Designing an antibody Fv against a Myxococcia DUF3240 protein

The binder covers a patch of the DUF3240 domain-containing protein from Myxococcia made of two helices, the loop that follows the first, and a short piece of strand. The first helix and its loop are rich in acidic side chains, while the second helix mixes acids with arginines. All structures and outcomes here are computed predictions, and none is a measurement.

The target sequence: MSECLLTLITTPEFEERLVDWLLESHHEGFTTSPCRGHGIHAAQLSTAEQVTGVQRRVAFWIQTRDEEAHAIVRRLGEAFDGVGLHYWITPVVEAGTIGREREAQAR

The starting Fv: VH: QVQLVQSGAEVKKPGSSVKVSCKASGGTFDDSPISWVRQAPGQGLEWMGGIIPVFGRTNYAQKFQGRVTITADESTSTAYMELSSLRSEDTAVYYCARPEFLPDSGKLKVVWGQGTMVTVSS VL: QSVLTQPPSVSGAPGQRVTISCTGGNSNIGAFTRFHWYQQLPGAAPKLLIYGNNKRPSGVPDRFSGSQSGTSASLAITGLQADDEADYYCQSLDASLGERFFGGGTQLTVL

This is the structural model for those sequences.
Amino acid sequence: MSECLLTLITTPEFEERLVDWLLESHHEGFTTSPCRGHGIHAAQLSTAEQVTGVQRRVAFWIQTRDEEAHAIVRRLGEAFDGVGLHYWITPVVEAGTIGREREAQAR
Amino acid sequence: QVQLVQSGAEVKKPGSSVKVSCKASGGTFDDSPISWVRQAPGQGLEWMGGIIPVFGRTNYAQKFQGRVTITADESTSTAYMELSSLRSEDTAVYYCARPEFLPDSGKLKVVWGQGTMVTVSS
Amino acid sequence: QSVLTQPPSVSGAPGQRVTISCTGGNSNIGAFTRFHWYQQLPGAAPKLLIYGNNKRPSGVPDRFSGSQSGTSASLAITGLQADDEADYYCQSLDASLGERFFGGGTQLTVL
Repeated sequence: MSECLLTLITTPEFEERLVDWLLESHHEGFTTSPCRGHGIHAAQLSTAEQVTGVQRRVAFWIQTRDEEAHAIVRRLGEAFDGVGLHYWITPVVEAGTIGREREAQAR
Repeated sequence: QVQLVQSGAEVKKPGSSVKVSCKASGGTFDDSPISWVRQAPGQGLEWMGGIIPVFGRTNYAQKFQGRVTITADESTSTAYMELSSLRSEDTAVYYCARPEFLPDSGKLKVVWGQGTMVTVSS
Repeated sequence: QSVLTQPPSVSGAPGQRVTISCTGGNSNIGAFTRFHWYQQLPGAAPKLLIYGNNKRPSGVPDRFSGSQSGTSASLAITGLQADDEADYYCQSLDASLGERFFGGGTQLTVL
């Protein structure tokens, strides 16, 4: 069994649509974090970003199984064609909740 | 144009099980979750659980954990909900539902099956 | 007893505005921050009316609107019409449990 972290980087303007999609299309939770992007593609910058050179972004952290992470990427490409979401998938060595025993559940 | 067509009404005795089917036509079966929701006569809506068909990944409401099993068959584009150890309070209309994000607008639409009446009586 | 509490009924005259509340319980097992609203006409399956707190599906008129504050949500209906007479349900996902909850439902009567 392979657990992984799917990280998606999007803009604040797209954040709401992505949250709605994930909540309807994925049964597990996720975390978001505001972040600052740094890059050379000035045509992608808002007017304020062009002045500062800093891209406002939102990172989505989605811990799930490897197969599901890849499926989310494919489904996002179908649902939001041309959006250009940046993503990567990293393996998770270990995950859990401190102070609780692992729940007995069907897999 | 996605449609969800459910199996017909059933009458069951207490202690038995029921398995309701939900066949999807039009659109892609394996891309979106299918949820099961029931409604007892004169009562509100109650979420039972759902499945992501391509992976068979399920999630169940705590109230039904241990009695409900949700499965999917990709080859027939059909999802199933089985409820065991039936009681009279399980008498309800059982619905399947599926979210769909429209490609042009990105807006959400939820497609519902027609409902399946399950009556539990002795 | 529903985790999401709605008034059992509300009423209004044609042309008026009504609101329907949906209040999360005192539990914080997960944050209810995204609410959907469903309309159910007599004898019909539910219909999505509002999603993501304040967004309307295609075909839903703008006299239906939604809002959210904390773990509570509100559906507003302006310009009431006779065919708005229906049951209304809020729904939200508890992301920590992966469990969706419906409110107990609100019967709207147009007088």

Binder residues carry HC or LC for the heavy or light chain, and unprefixed residues belong to the target. Numbering runs sequentially along each chain. Each design is made from the running best, initially the starting Fv, and compared with it.

The first design is HC F55H + LC R100S. HC F55, in CDR-H2, lies against E67, E68 and A71, while LC R100, in CDR-L3, forms a salt bridge with E24 and a hydrogen bond to the L23 backbone. The pair is strongly disfavored by the calculation and is dropped. No reliable pose emerges, so the cost could lie in the smaller, more polar ring, the missing arginine, or both.

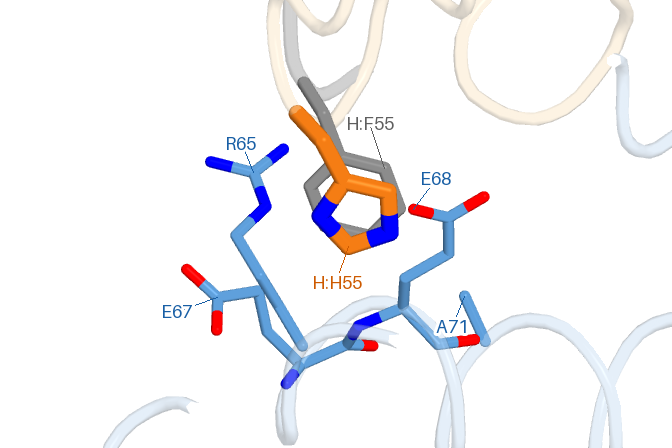
HC F55H near R65, E67, E68 and A71, with the old side chain gray, the new one orange and target residues blue. Throughout, dashed lines are the polar contacts of just the one model drawn; some don't hold up in repeat predictions, and the text doesn't count them.

Next is LC R34K + LC A95Q. The CDR-L1 arginine pairs with E16 and D20 and leans on V19 and L23, whereas the alanine has no lasting contact. The prediction is essentially level, and the starting Fv stays. LC K34 keeps the salt bridges without the hydrophobic contacts, LC Q95 grazes G29, and LC T33 now meets L23. Preserving the charge may be what matters here.

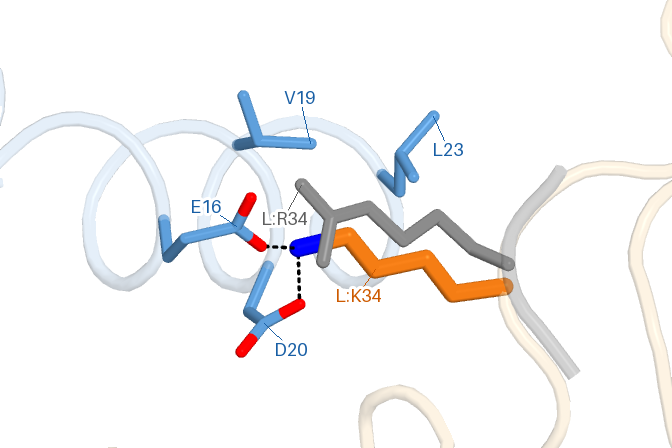
LC R34K with E16, V19, D20 and L23.

In HC N59S + HC F101Y, the original asparagine only brushes H27, and the CDR-H3 phenylalanine rests on W21 and E24. This design comes out far behind in the prediction and cannot be placed with confidence. An added hydroxyl may be hard to accommodate against the helix, though the serine could also be responsible.

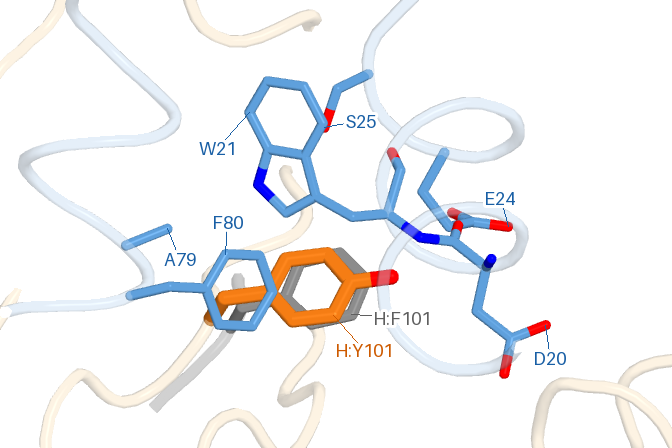
HC F101Y among D20, W21, E24, S25, A79 and F80.

HC D31K + HC R57N changes two charges. HC D31 contacts R75, including through a backbone hydrogen bond, and sits near the like-charged E78. HC R57 bridges to E28 and E68. The variant is expected to be a much weaker binder. Without a trustworthy pose, losing the arginine's acid partners is a plausible explanation but an unproven one.

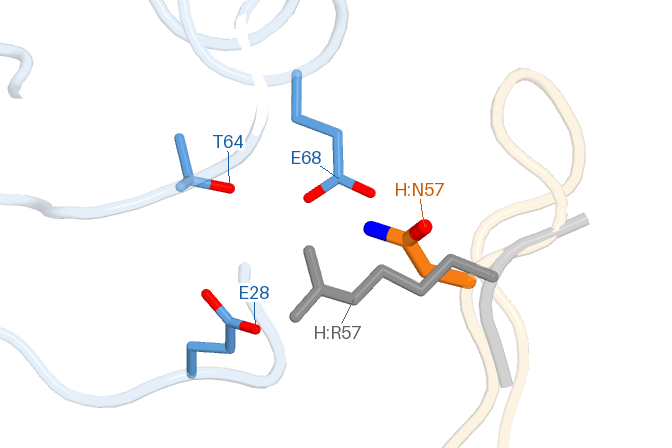
HC R57N laid onto the earlier design's pose, with E28, T64 and E68.

HC F55Y adds a hydroxyl to the ring that touches E67, E68 and A71. It is predicted to stabilize the complex and becomes the running best. The tyrosine stays against E68 and A71 and hydrogen-bonds to R75, so it probably gains a polar link while preserving most of the aromatic packing.

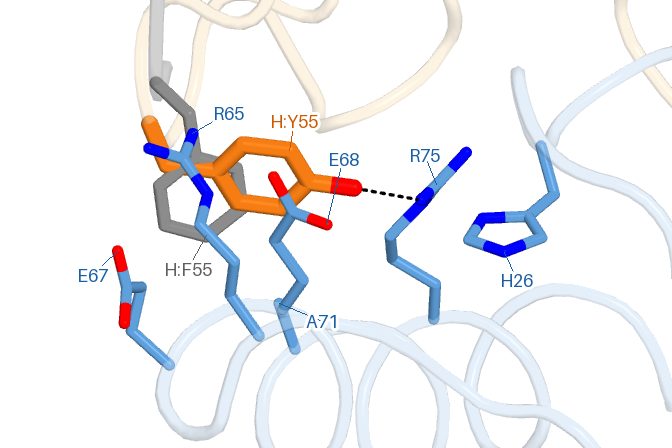
HC F55Y with H26, R65, E67, E68, A71 and R75.

On that background comes HC N59V + HC P99N, where the asparagine lies against H27 and the CDR-H3 proline against E24. The calculation disfavors it, and neither edit is kept. HC V59 still touches H27 and HC N99 gains a hydrogen bond to E24, so the contacts do not explain the decline.

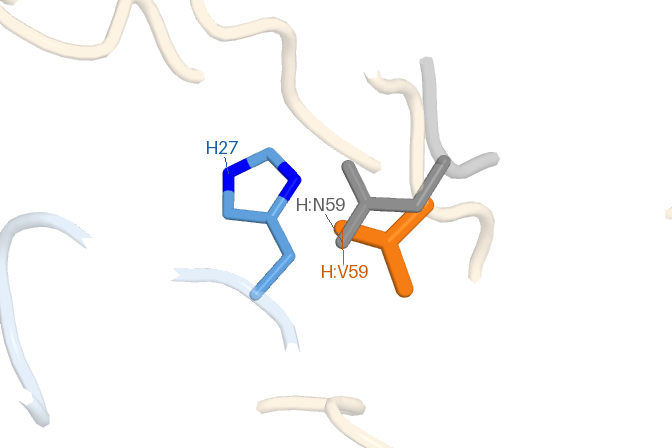
HC N59V beside H27.

HC T58I + HC L108R alters a threonine that skims H27 and a CDR-H3 leucine in contact with E24. The pair is predicted to destabilize the complex severely, leaving no dependable pose. An arginine beside a glutamate looks attractive, but it may lack room, or the isoleucine may disturb CDR-H2.

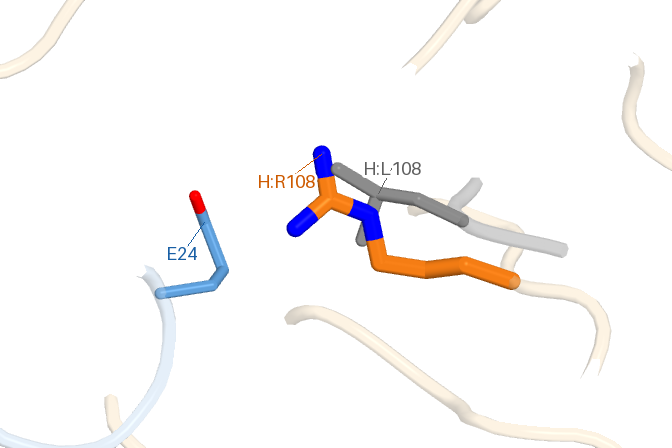
HC L108R beside E24.

In HC S105N + LC K55H, the serine is at the fringe near R17, and the CDR-L2 lysine forms salt bridges with E16 and D20. This one comes out behind in the prediction. HC N105 remains peripheral, LC H55 hardly reaches the acids, and HC F101 loses its contact with D20. Histidine, shorter and mostly neutral, is probably a poor substitute for lysine here.

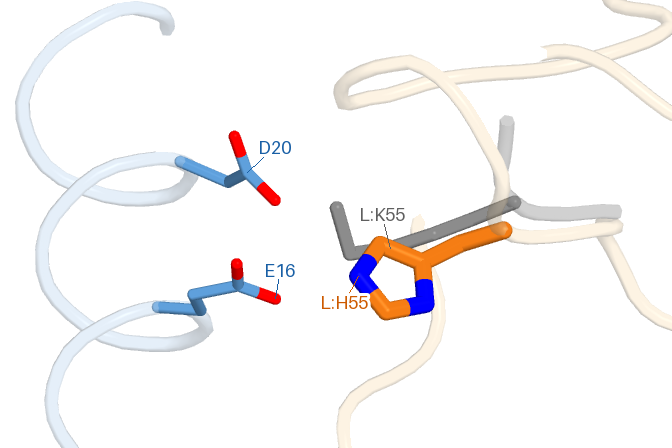
LC K55H with E16 and D20.

HC P33Q replaces a CDR-H1 proline that sits on S25. The result is expected to be a weaker binder and is set aside. Yet the glutamine hydrogen-bonds to H27, its backbone bonds to that of E24, and HC D31 gains a salt bridge with R75 while escaping E78. These contacts do not account for the outcome; perhaps the proline's rigidity helps hold the loop in shape.

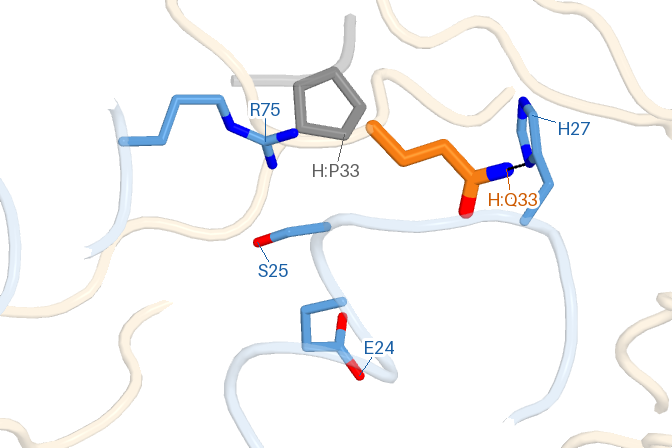
HC P33Q with E24, S25, H27 and R75.

HC R57L + LC L93W follows. In the running best, HC R57 pairs with E28 and E68 and lies along H27 and the like-charged R65, while LC L93 touches L23. The design is heavily disfavored by the calculation, with no convincing pose. Both designs that remove this arginine fare badly, which suggests its charge matters, although the bulky tryptophan could also interfere.

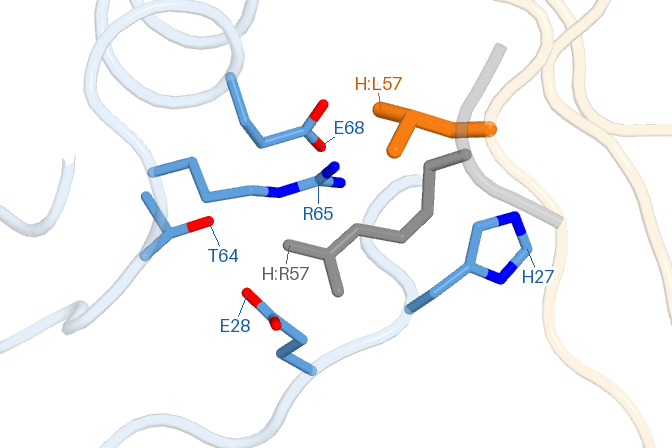
HC R57L with H27, E28, T64, R65 and E68.

HC Y55R swaps out the tyrosine that rests on E68 and A71 and bonds to R75. It is predicted to destabilize the complex, so the tyrosine stays. The arginine loses those contacts and ends up near R74, where repulsion probably adds to the cost of removing the ring.

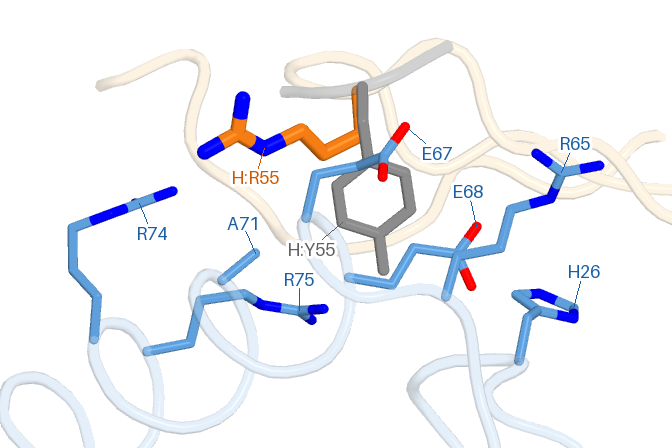
HC Y55R with nearby residues including E68, A71, R74 and R75.

HC P99S + LC G98K edits the proline against E24 and a CDR-L3 glycine with no persistent target contact. It comes out ahead in the prediction, and both edits join the running best. HC S99 keeps touching E24 and hydrogen-bonds to it, while LC K98 forms a salt bridge with E28. HC R57 also settles against E28, and HC N59 leaves H27. Both new side chains suit an acidic surface, but their contributions cannot be separated, and a hydrogen bond to E24 was not enough in the design containing HC P99N.

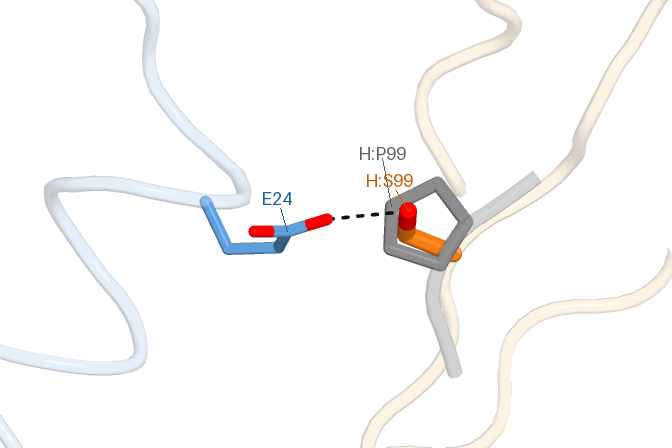
HC P99S beside E24.

LC R34W + LC H36K changes two CDR-L1 residues. The arginine now pairs with D20 and touches V19 and L23, and the histidine hydrogen-bonds to E24. A far weaker binder is expected, and its placement is uncertain. Tryptophan gives up the charge that lysine preserved at LC 34, and a lysine at LC 36 may not fit where the histidine did.

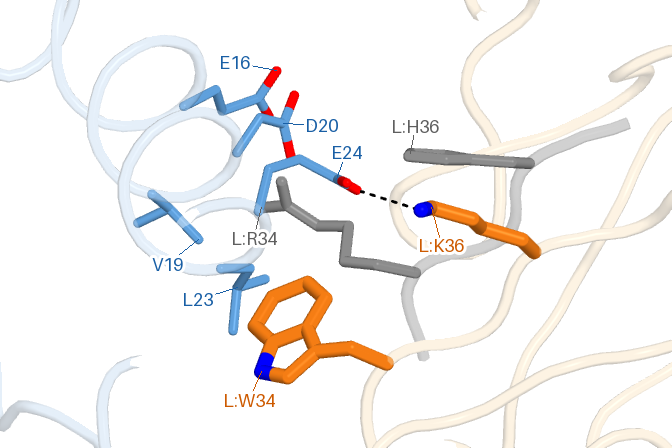
LC R34W + LC H36K with E16, V19, D20, L23 and E24.

HC K109R exchanges a CDR-H3 lysine that makes no regular contact with the target. The calculation shows no real preference, and the lysine is retained. The arginine also stays clear of the target, as fits a conservative edit outside the interface.

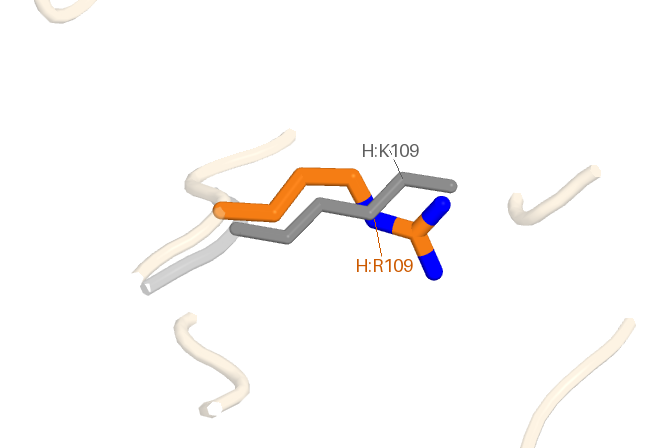
HC K109R, with no target residue close enough to draw.

HC Y55F removes the hydroxyl that bonds to R75 from the ring lying on E68 and A71. The reversion falls behind in the prediction. The phenylalanine touches E67 and A71, and HC R57 gains packing against E68, but the bond to R75 is gone. Tyrosine is thus preferred on two backgrounds, which points to its hydroxyl.

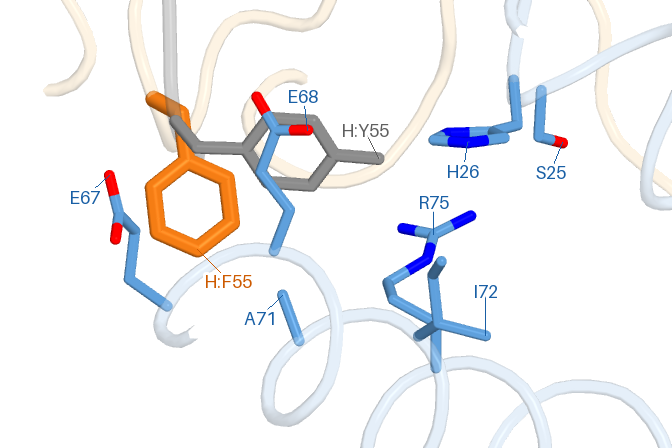
HC Y55F with nearby residues including E67, E68, A71 and R75.

HC G50S + HC T58A edits two CDR-H2 residues, neither consistently touching the target in the running best. The pair is favored by the calculation and carried forward. Each new residue only grazes H27, but HC Y55 shifts from A71 onto H26 and H27, and HC R57 gains a backbone hydrogen bond to H27 while losing its packing against E28. The benefit is probably indirect, through a better seating of CDR-H2 on the target loop, and cannot be assigned to either edit alone.

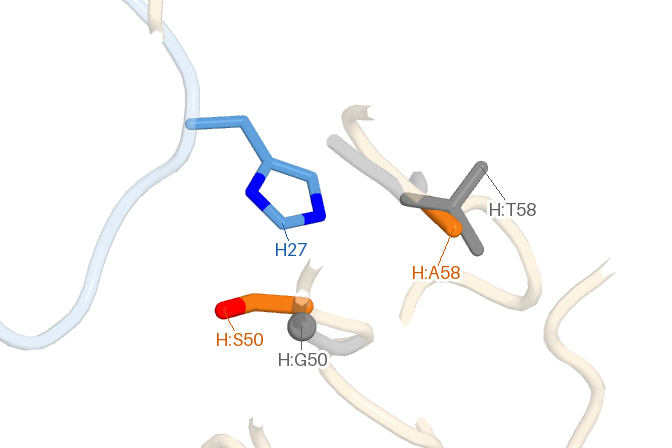
HC G50S + HC T58A beside H27.

HC I52A trims an isoleucine nestled against H26 and H27. This is predicted to destabilize the complex and is not kept. The alanine no longer reaches the target, and HC Y55 loses its hold on both histidines, although LC L97 picks up L23. The isoleucine's bulk seems both to fill space and to support the neighboring tyrosine.

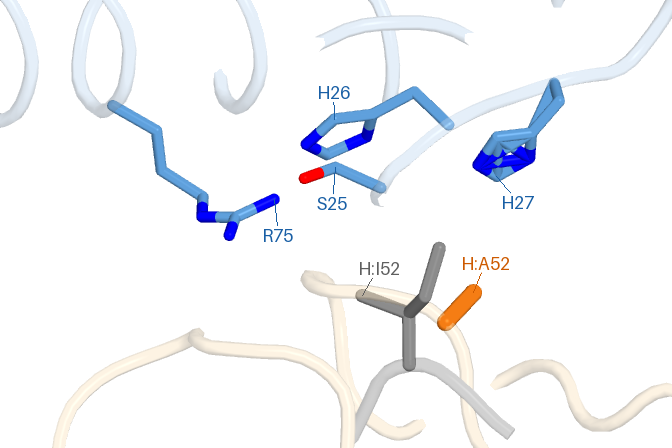
HC I52A with S25, H26, H27 and R75.

The best design overall carries HC G50S + HC F55Y + HC T58A + HC P99S + LC G98K. It comes out far ahead of the starting Fv in the prediction, with an interface modelled at moderate confidence.

Its sequence: VH: QVQLVQSGAEVKKPGSSVKVSCKASGGTFDDSPISWVRQAPGQGLEWMGSIIPVYGRANYAQKFQGRVTITADESTSTAYMELSSLRSEDTAVYYCARSEFLPDSGKLKVVWGQGTMVTVSS VL: QSVLTQPPSVSGAPGQRVTISCTGGNSNIGAFTRFHWYQQLPGAAPKLLIYGNNKRPSGVPDRFSGSQSGTSASLAITGLQADDEADYYCQSLDASLKERFFGGGTQLTVL

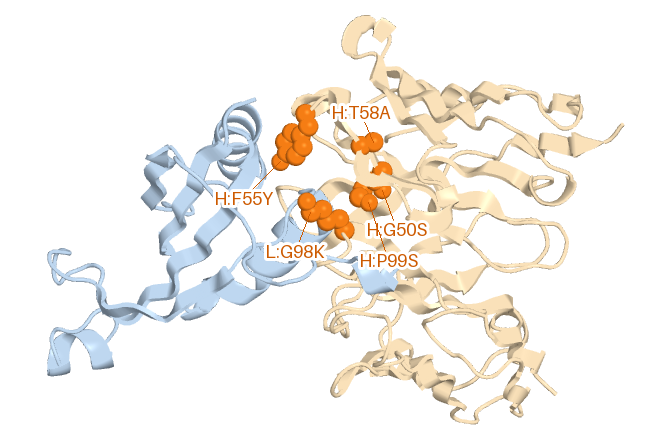
The final complex, with the target pale blue, the binder pale orange and side chains that differ from the start as orange spheres.

Against this target, the predictions favor positive side chains that reach specific acids: lysine at LC 55 for E16 and D20, arginine or lysine at LC 34 for D20, arginine at HC 57 for E28 and E68, and lysine at LC 98 for E28. E24 takes hydrogen bonds from HC S99 and LC H36, with hydrophobic HC F101 and HC L108 alongside. L23 is covered by LC L93 and held at its backbone by LC R100. Much of this rests on paired edits, so the individual roles are inferred.

The single edits give firmer guidance. The predictions favor tyrosine at HC 55, for its ring and its hydrogen bond to R75, a bulky isoleucine at HC 52 against H26 and H27, and proline at HC 33. Serine at HC 50 and alanine at HC 58 are favored as a pair. The edits to avoid are an arginine at HC 55 near R74, a shortened side chain at HC 52 and, less certainly, loss of the basic residues facing the acids or added bulk at HC 101, HC 108 and LC 93. Extra hydrogen bonds alone do not guarantee a better predicted complex.